# Fitting a nanobody to a fruit fly odorant-binding protein

A methionine lies on the helical surface of general odorant-binding protein 28a from Drosophila melanogaster, its greasy side chain among leucines, glutamates and lysines. This patch is our target, and the binder is a 119-residue nanobody. All structures and binding outcomes here come from computation, not measurement.

Target sequence: FDEKEALAKLMESAESCMPEVGATDADLQEMVKKQPASTYAGKCLRACVMKNIGILDANGKLDTEAGHEKAKQYTGNDPAKLKIALEIGDTCAAITVPDDHCEAAEAYGTCFRGEAKKHGLL

Starting nanobody: QVQLQESGGGLVQAGGSLRLSCAASGFDIEYYNMGWYRQAPGKEREFVAAITLLGDTKYADSVKGRFTISRDNAKNTVYLQMNSLKPEDTAVYYCAASLPRRPDNPSYWGQGTQVTVSS

In silico complex, binder last:
């Protein structure tokens, strides 16, 4: 696992998504800084990126199996971090989200940020 | 407010060295490819050097072996070390930040810093 390569792939996906959803550089900055989305276009940016990396399905719901694969990829050198990432993923996959894919992505993001704070990761 | 601020320019004799700095505020350079460009009087702006967010570097043929680009993401700063300077290197030097898929259309530009190389 190469953290720089993962970041580069994430940024390429975000850049590809920006014109599709009408997101601005400010929306991108909110996302990379792990801040709540302040615009609807910013929420749609997150949904587009999550779909591109494969953790949202076509209905805007978290794909639990894809989420477990991402957790393994991003925590591969720390078993304690993997356990926490899997717990956060399972917890957040179980929440109720709006039907609107953009609102759903932000709801998942809020869950991820809140669970990360509970575990001292934020 | 997003800003790129260059510094380190000035007057130097041929054969000398300068180190340019470009400090970013309002965004994190960690997410961007960073580059240096220059524009001499009466000429079009030209590419000098770039460094990707992965750390890969690229240089114009005219500066290879003499200039080195580097980045320090913790200081939110990119540098251009310029050695063996020639009068032909005289220009205003600009820092720029680009998203990876838009190398020809930077998101942010600095104001520029003058470099003058005398005989």
């Amino acid at each position: 696992f190469d953290e720089k390569e993962a970041l580069a792939k994430l940024m390429e996906s975000a850049e590809s998504c920006m014109p599709e959803v009408g997101a601005t550089d400010a929306d991108l900055q909110e996302m990379v800084k792990k801040q709540p989305a302040s615009t609807y276009a910013g929420k749609c940016l997150r949904a587009c990126v999550m779909k591109n990396i494969g953790i949202l399905d076509a209905n805007g719901k978290l794909d639990t199996e894809a989420g477990h694969e991402k957790a393994k990829q991003y925590t591969g050198n720390d078993p304690a971090k993997l356990k926490i990432a899997l717990e956060i993923g399972d917890t957040c996959a179980a929440i109720t989200v709006p039907d609107d894919h953009c609102e759903a992505a932000e709801a998942y993001g809020t869950c991820f940020r809140g669970e990360a704070k509970k575990h001292g990761l934020l | 407010q997003v800003q790129l601020q260059e510094s380190g320019g000035g007057l130097v004799q041929a054969g000398g060295s300068l180190r340019l700095s470009c400090a970013a505020s309002g965004f994190d350079i960690e997410y961007y490819n960073m580059g240096w460009y220059r524009q001499a009087p009466g000429k079009e702006r030209e590419f000098v050097a770039a460094i990707t967010l992965l750390g890969d570097t690229k240089y114009a043929d005219s500066v290879k072996g003499r200039f080195t680009i580097s980045r320090d993401n913790a200081k939110n700063t990119v540098y251009l070390q310029m050695n063996s300077l020639k009068p032909e290197d005289t220009a205003v030097y600009y820092c720029a930040a680009s998203l990876p898929r838009r190398p020809d259309n930077p998101s942010y530009w600095g104001q520029g810093t003058q470099v003058t190389v005398s005989s």

Numbering runs sequentially along each chain, not by an antibody scheme. Mutations are always in the nanobody, whose binding loops are CDR1, CDR2 and CDR3. Each candidate is compared with its parent, the best design so far.

## Tyrosine 31 to isoleucine, serine 107 to histidine

Tyr31 in CDR1 rests on the target's Leu7, Met11 and Val32, while Ser107 in CDR3 grazes its Asp25. With both mutations in place, predicted binding is weaker than for the parent, which stays. No reliable pose emerges, so contacts cannot explain the loss or assign it to either mutation.

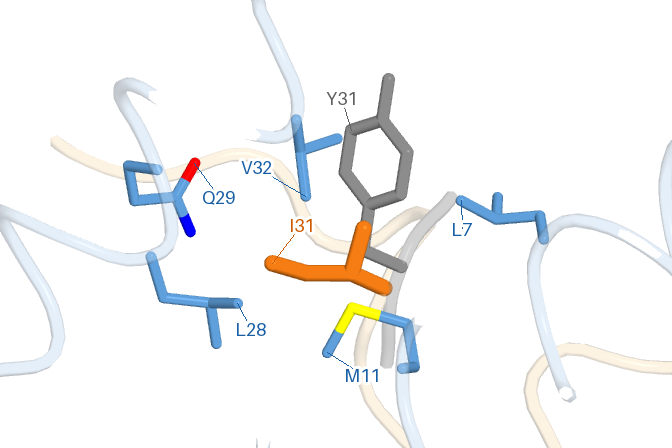
Tyrosine 31 to isoleucine, with the old side chain gray, the new one orange, and target Leu7, Met11, Leu28, Gln29 and Val32 blue. In every panel, a dashed line is a polar contact in that particular model; the text follows the consensus of the predictions, so the two can differ.

## Glycine 55 to aspartate

Gly55 in CDR2 has no lasting contact with the target. Predicted binding after this mutation is slightly improved, and the candidate becomes the parent. Asp55 forms a salt bridge with target Lys4, a plausible source of the gain, and the nanobody's Leu53 now reaches target Met11.

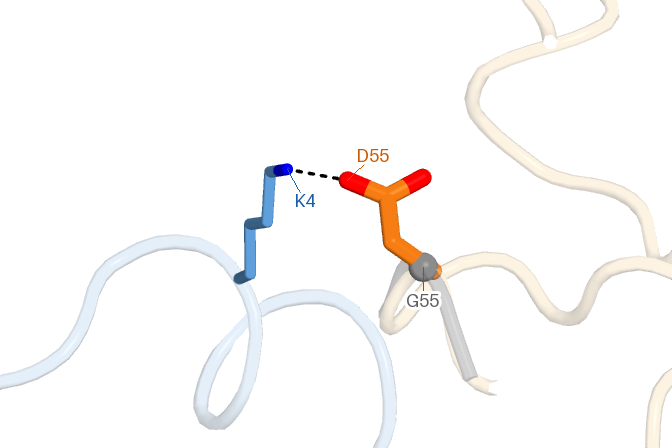
Glycine 55 to aspartate, with target Lys4.

## Tyrosine 31 to phenylalanine

This mutation removes the hydroxyl from the ring lying on target Leu7, Met11 and Val32. The variant is expected to bind about as strongly as the parent and is not kept. Phenylalanine covers the same residues, suggesting that the ring does the packing. Elsewhere, the nanobody's Tyr108 gains a hydrogen bond to target Gln29, and its Leu53 leaves Met11.

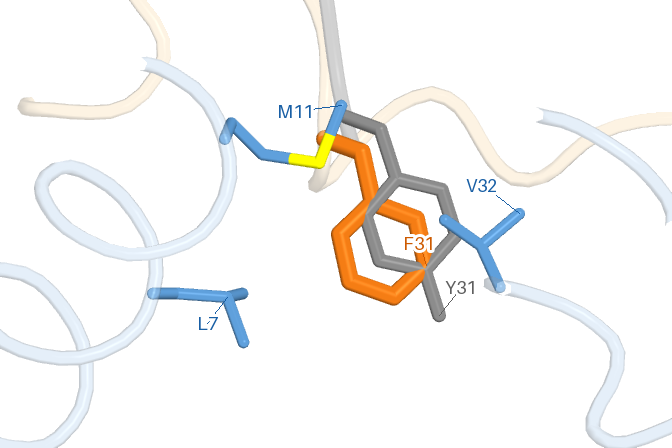
Tyrosine 31 to phenylalanine, with target Leu7, Met11 and Val32.

## Tyrosine 31 to phenylalanine, leucine 54 to threonine

The same ring change now comes with a mutation in CDR2, where Leu54 lies against target Lys4, Glu5 and Ala8. On this prediction, the pair would make binding stronger, and both carry forward.

Phe31 keeps the ring's contacts, while Thr54 holds Lys4 and Glu5 but gives up Ala8. Since phenylalanine alone is neutral, adding threonine makes the difference, perhaps because a small polar side chain suits those charged neighbors.

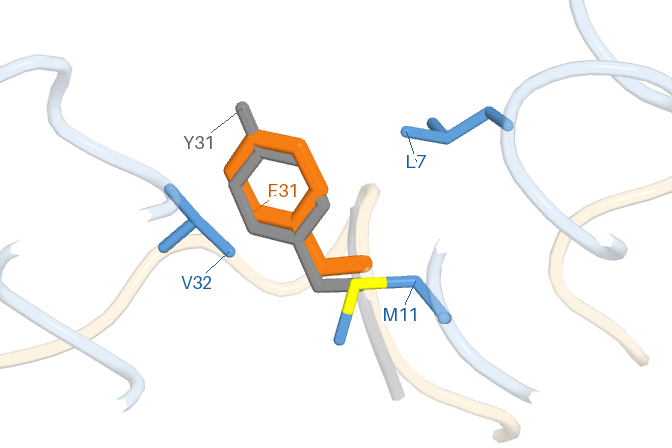
Tyrosine 31 to phenylalanine, beside target Leu7, Met11 and Val32.

## Threonine 54 to leucine, arginine 101 to glycine

Thr54 touches target Lys4 and Glu5. Arg101 in CDR3 lies along target Glu12 and Glu15, hydrogen bonding to Ser16 and, through its own backbone, to Glu15. With these mutations in place, modelled binding is weaker than for the parent, so neither is kept.

Leu54 regains Ala8, but Gly101 retains only the backbone bond. Its neighbors also loosen, with Pro100 leaving Glu12 and Arg102 losing its backbone bond to Glu15, although Tyr108 gains a bond to target Asp25. Glycine may make the loop too flexible, but leucine could share the blame.

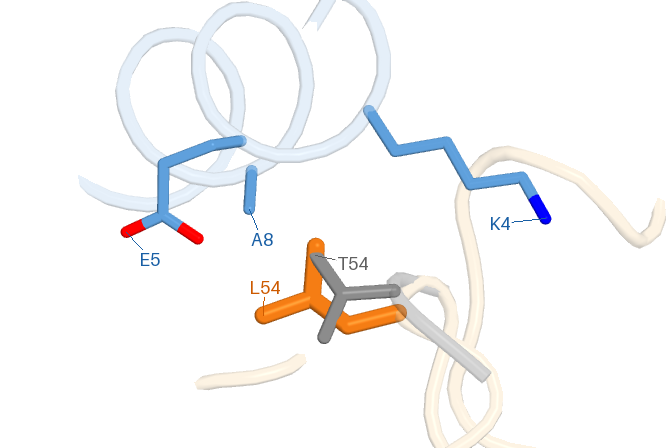
Threonine 54 to leucine, with target Lys4, Glu5 and Ala8.

## Glutamate 30 to phenylalanine, tyrosine 108 to arginine

Glu30 in CDR1 just brushes target Leu7, and Tyr108 in CDR3 sits lightly against target Asp25 and Gln29. Predicted binding after the two mutations is greatly reduced, and the parent stands. The nanobody cannot be placed with confidence, which leaves the cause open.

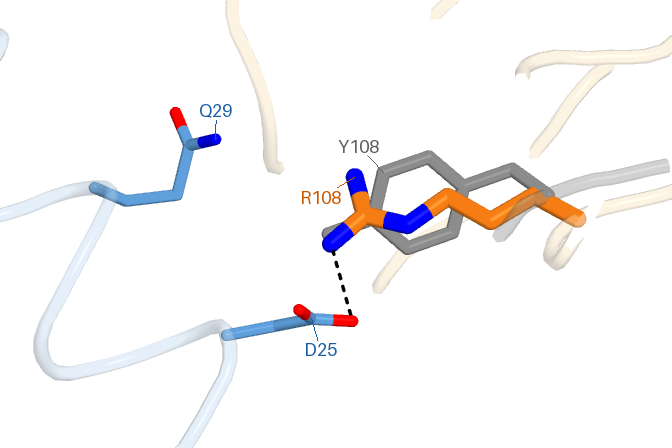
Tyrosine 108 to arginine, with target Asp25 and Gln29.

## Phenylalanine 31 to tyrosine

The hydroxyl returns to the ring on target Leu7, Met11 and Val32, this time with Thr54 present. The variant is predicted to bind less strongly, so Phe31 stays.

The ring's partners are unchanged, and CDR3 even adds contacts, from Arg102 to target Glu15 and from Tyr108 to target Asp25. Contacts therefore do not explain the loss. A hydroxyl may be costly to bury here, but the earlier neutral swap suggests that any cost depends on the rest of the binder.

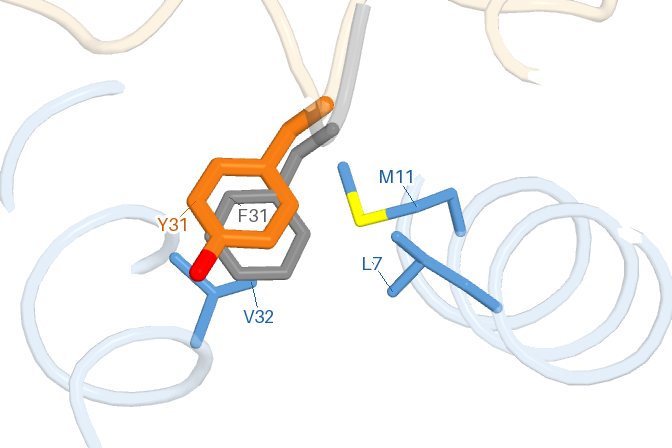
Phenylalanine 31 to tyrosine, with target Leu7, Met11 and Val32.

## Glutamate 30 to leucine

A hydrophobic side chain replaces the acid that skims target Leu7. On this prediction, the mutation would make binding weaker, and it is dropped. Leu30 does settle against Leu7, and Tyr108 bonds to target Asp25, but Pro100 loses target Glu12. Closer packing in one loop may shift the fit of another.

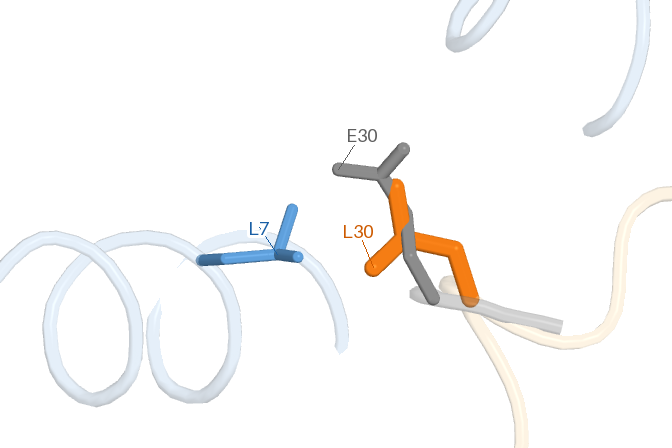
Glutamate 30 to leucine, with target Leu7.

## Arginine 101 to lysine

Arg101 stretches across target Glu12 and Glu15, with hydrogen bonds to Glu15 and Ser16. With lysine in place, computed binding is stronger than for the parent, and this candidate takes over. The contacts are the same and offer no explanation. Possibly lysine's smaller charged tip fits more easily by the glutamates.

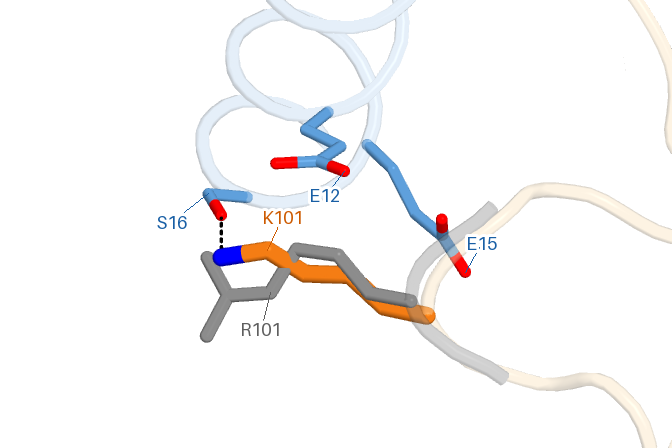
Arginine 101 to lysine, with target Glu12, Glu15 and Ser16.

## Aspartate 55 to tryptophan

Asp55 makes the salt bridge to target Lys4. Predicted binding after the mutation is essentially unchanged, and aspartate stays. Trp55 leans on Lys4 instead, so packing a broad ring against the lysine may roughly repay the lost charge pair.

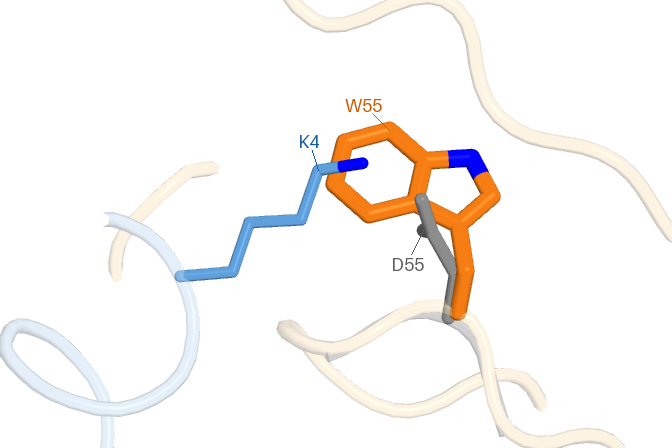
Aspartate 55 to tryptophan, with target Lys4.

## Lysine 101 to asparagine

Lys101 holds a positive charge beside target Glu12, Glu15 and Ser16. The asparagine variant is expected to bind less strongly and is set aside. Asn101 keeps those partners and adds hydrogen bonds to Glu15 and the backbone of Glu12. On such an acidic stretch, neutral hydrogen bonds probably cannot replace a long, positive side chain.

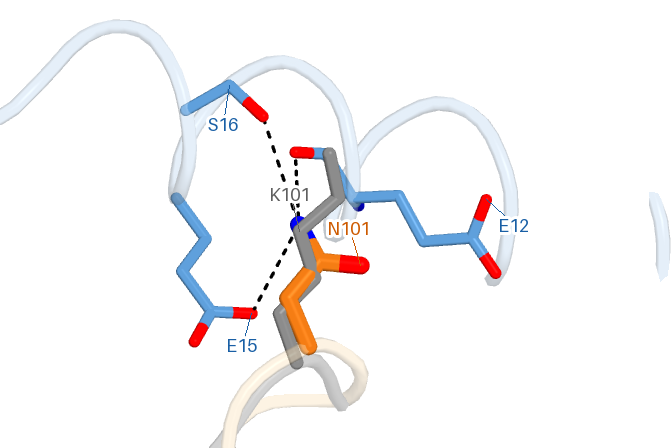
Lysine 101 to asparagine, with target Glu12, Glu15 and Ser16.

## Leucine 53 to valine, proline 100 to methionine

Leu53 in CDR2 sits on target Leu7 and Ala8, and Pro100 in CDR3 on target Met11 and Glu12. On this prediction, the pair would make binding weaker, so the parent remains.

Val53 keeps leucine's partners, while Met100 moves to Ala8 and makes a backbone bond to target Glu15. Changes spread through the nanobody: Tyr32 switches its hydrogen bond from target Gln29 to Asp25, Asp28 pairs with target Lys33, Leu99 leaves target Leu28, and Lys101 shifts its packing from Glu12 to Ser16. Losing proline's rigidity could explain this, though neither mutation is tested alone.

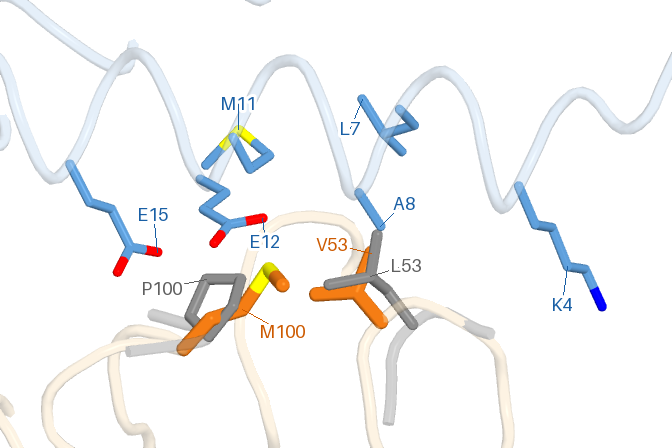
Proline 100 to methionine and leucine 53 to valine, with target Lys4, Leu7, Ala8, Met11, Glu12 and Glu15.

## Leucine 53 to isoleucine, arginine 102 to serine

Leu53 touches target Leu7 and Ala8, while Arg102 in CDR3 holds target Glu15 through a backbone hydrogen bond and a salt bridge. With both mutations in place, predicted binding is stronger, making this the new parent.

Ile53 extends its packing to target Met11. Ser102 keeps the backbone bond and trades the salt bridge for a hydrogen bond to Glu15. Either change could contribute.

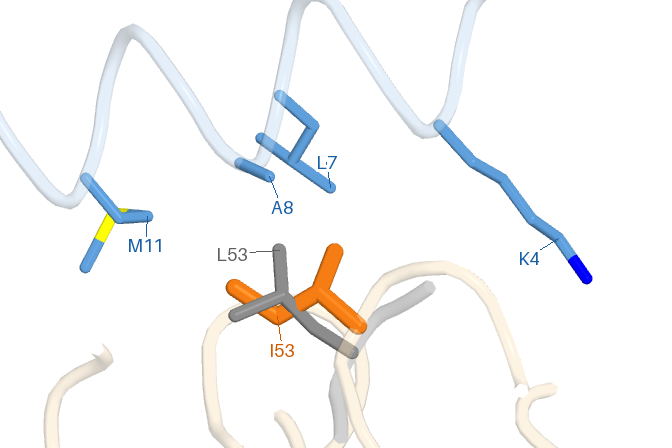
Leucine 53 to isoleucine, with target Lys4, Leu7, Ala8 and Met11.

## Serine 102 to arginine

Ser102 bonds to target Glu15 through both backbone and side chain. Computed binding after this reversal is reduced, so serine stays. Arg102 makes only the backbone bond, without its earlier salt bridge. Serine thus matters in its own right, perhaps because a short hydroxyl group is easier to hold against Glu15 than a long, mobile side chain.

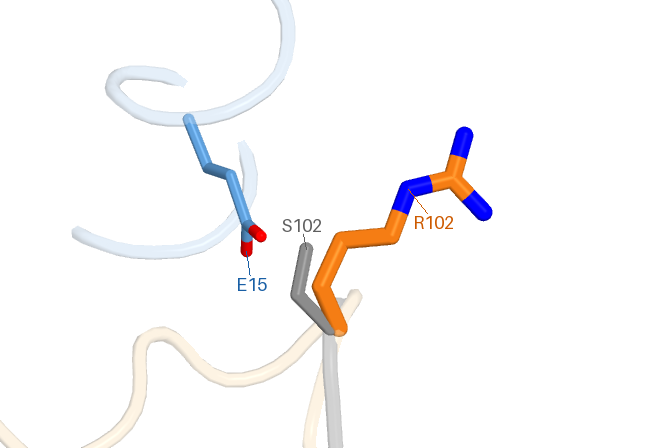
Serine 102 to arginine, with target Glu15.

## Phenylalanine 27 to threonine

Phe27 in CDR1 makes only glancing contact with target Gln29. The threonine variant is predicted to bind slightly more strongly and becomes the parent. Thr27 hydrogen bonds to Gln29, whose amide likely suits a hydroxyl better than a nonpolar ring.

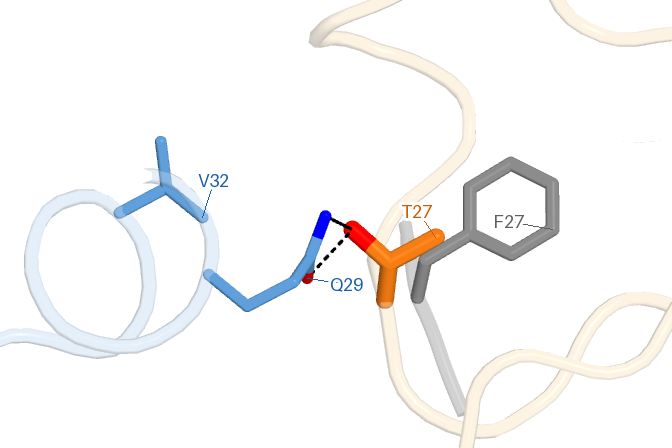
Phenylalanine 27 to threonine, with target Gln29 and Val32.

## Serine 107 to arginine

Ser107 lies just within reach of target Asp25. On this prediction, arginine would leave binding about the same, and it is not adopted. Arg107 forms a salt bridge with Asp25, which the nanobody's Tyr108 also packs against and hydrogen bonds to. The cost of stripping water from these groups may cancel the benefit.

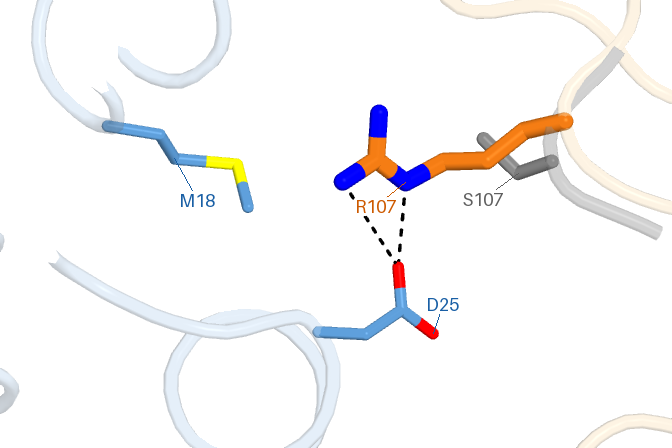
Serine 107 to arginine, with target Met18 and Asp25.

## Phenylalanine 31 to tyrosine, leucine 99 to tyrosine

Phe31 covers target Leu7, Met11 and Val32, and Leu99 in CDR3 rests on target Glu15 and Leu28. With both tyrosines in place, modelled binding is weaker than for the parent, which is retained.

Both positions keep their partners. Tyr31 adds a hydrogen bond to the backbone of Val32, and Tyr99 packs against and bonds to target Asp25, which Tyr108 also contacts. These gains do not explain the decline. Tyr31 is already unfavorable in an earlier parent, so the effect of Tyr99 remains unclear.

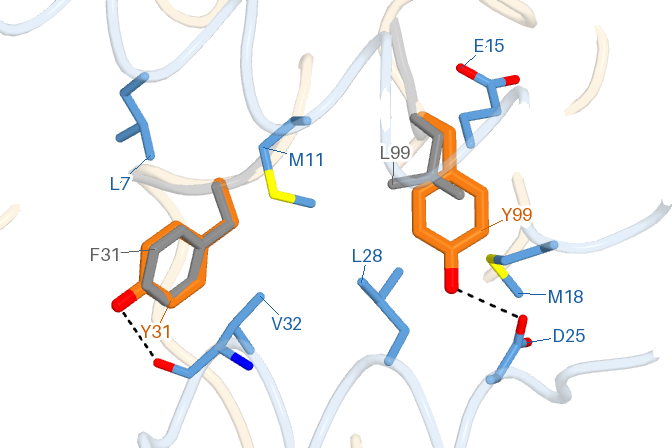
Leucine 99 to tyrosine and phenylalanine 31 to tyrosine, with target Leu7, Met11, Glu15, Met18, Asp25, Leu28 and Val32.

## Isoleucine 53 to leucine

Ile53 spans target Leu7, Ala8 and Met11. Predicted binding after the mutation is reduced, and isoleucine stays. Leu53 keeps Ala8 and Met11 but loses Leu7. The two side chains are the same size, so isoleucine's branch near the backbone probably gives the better shape.

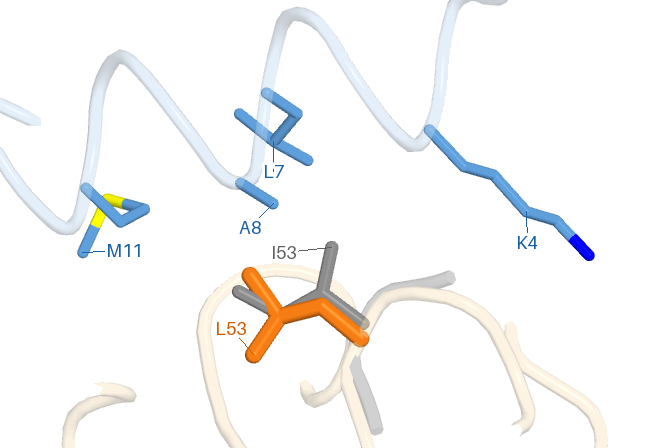
Isoleucine 53 to leucine, with target Lys4, Leu7, Ala8 and Met11.

## The resulting nanobody

The best design overall is the candidate that introduces Thr27. It also carries Phe31, Ile53, Thr54, Asp55, Lys101 and Ser102. Its interface is modelled with confidence, and its predicted binding is far stronger than that of the starting nanobody.

Final sequence: QVQLQESGGGLVQAGGSLRLSCAASGTDIEFYNMGWYRQAPGKEREFVAAITITDDTKYADSVKGRFTISRDNAKNTVYLQMNSLKPEDTAVYYCAASLPKSPDNPSYWGQGTQVTVSS

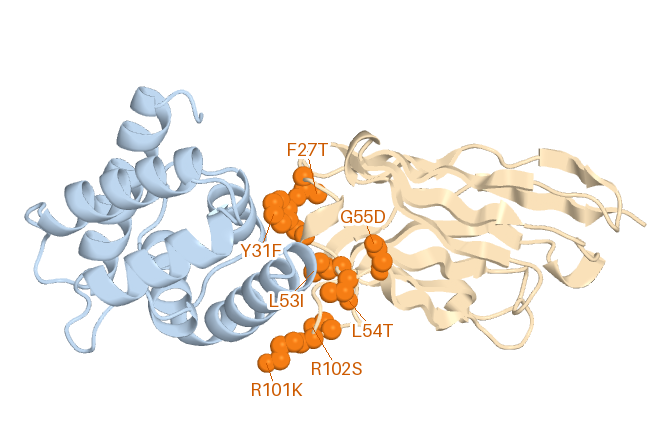
The whole final complex, with the target pale blue, the nanobody pale orange and the side chains that differ from the start as orange spheres.

## What this target wants from a binder

The predictions favor well-shaped hydrophobic side chains around the target's Leu7 and Met11: phenylalanine at nanobody position 31 and isoleucine at 53, with Leu99 and Pro100 packing alongside. For the target's Glu12, Glu15 and Ser16, they favor lysine at 101 and serine at 102, both bonding to Glu15 through the backbone.

At the edges, small polar residues do well. Thr54 and Asp55 meet target Lys4, though tryptophan serves about equally at 55, and Thr27 joins Tyr32 and Tyr108 in hydrogen bonding to target Gln29.

The predictions disfavor asparagine at 101, arginine at 102, leucine at 30 or 53, and tyrosine at 31 once Thr54 is present. Replacing Leu99, Pro100 or Tyr108 calls for caution, although each is changed only as part of a pair. Extra contacts alone are a poor guide on this surface, where several candidates add hydrogen bonds or a salt bridge with no gain in predicted binding.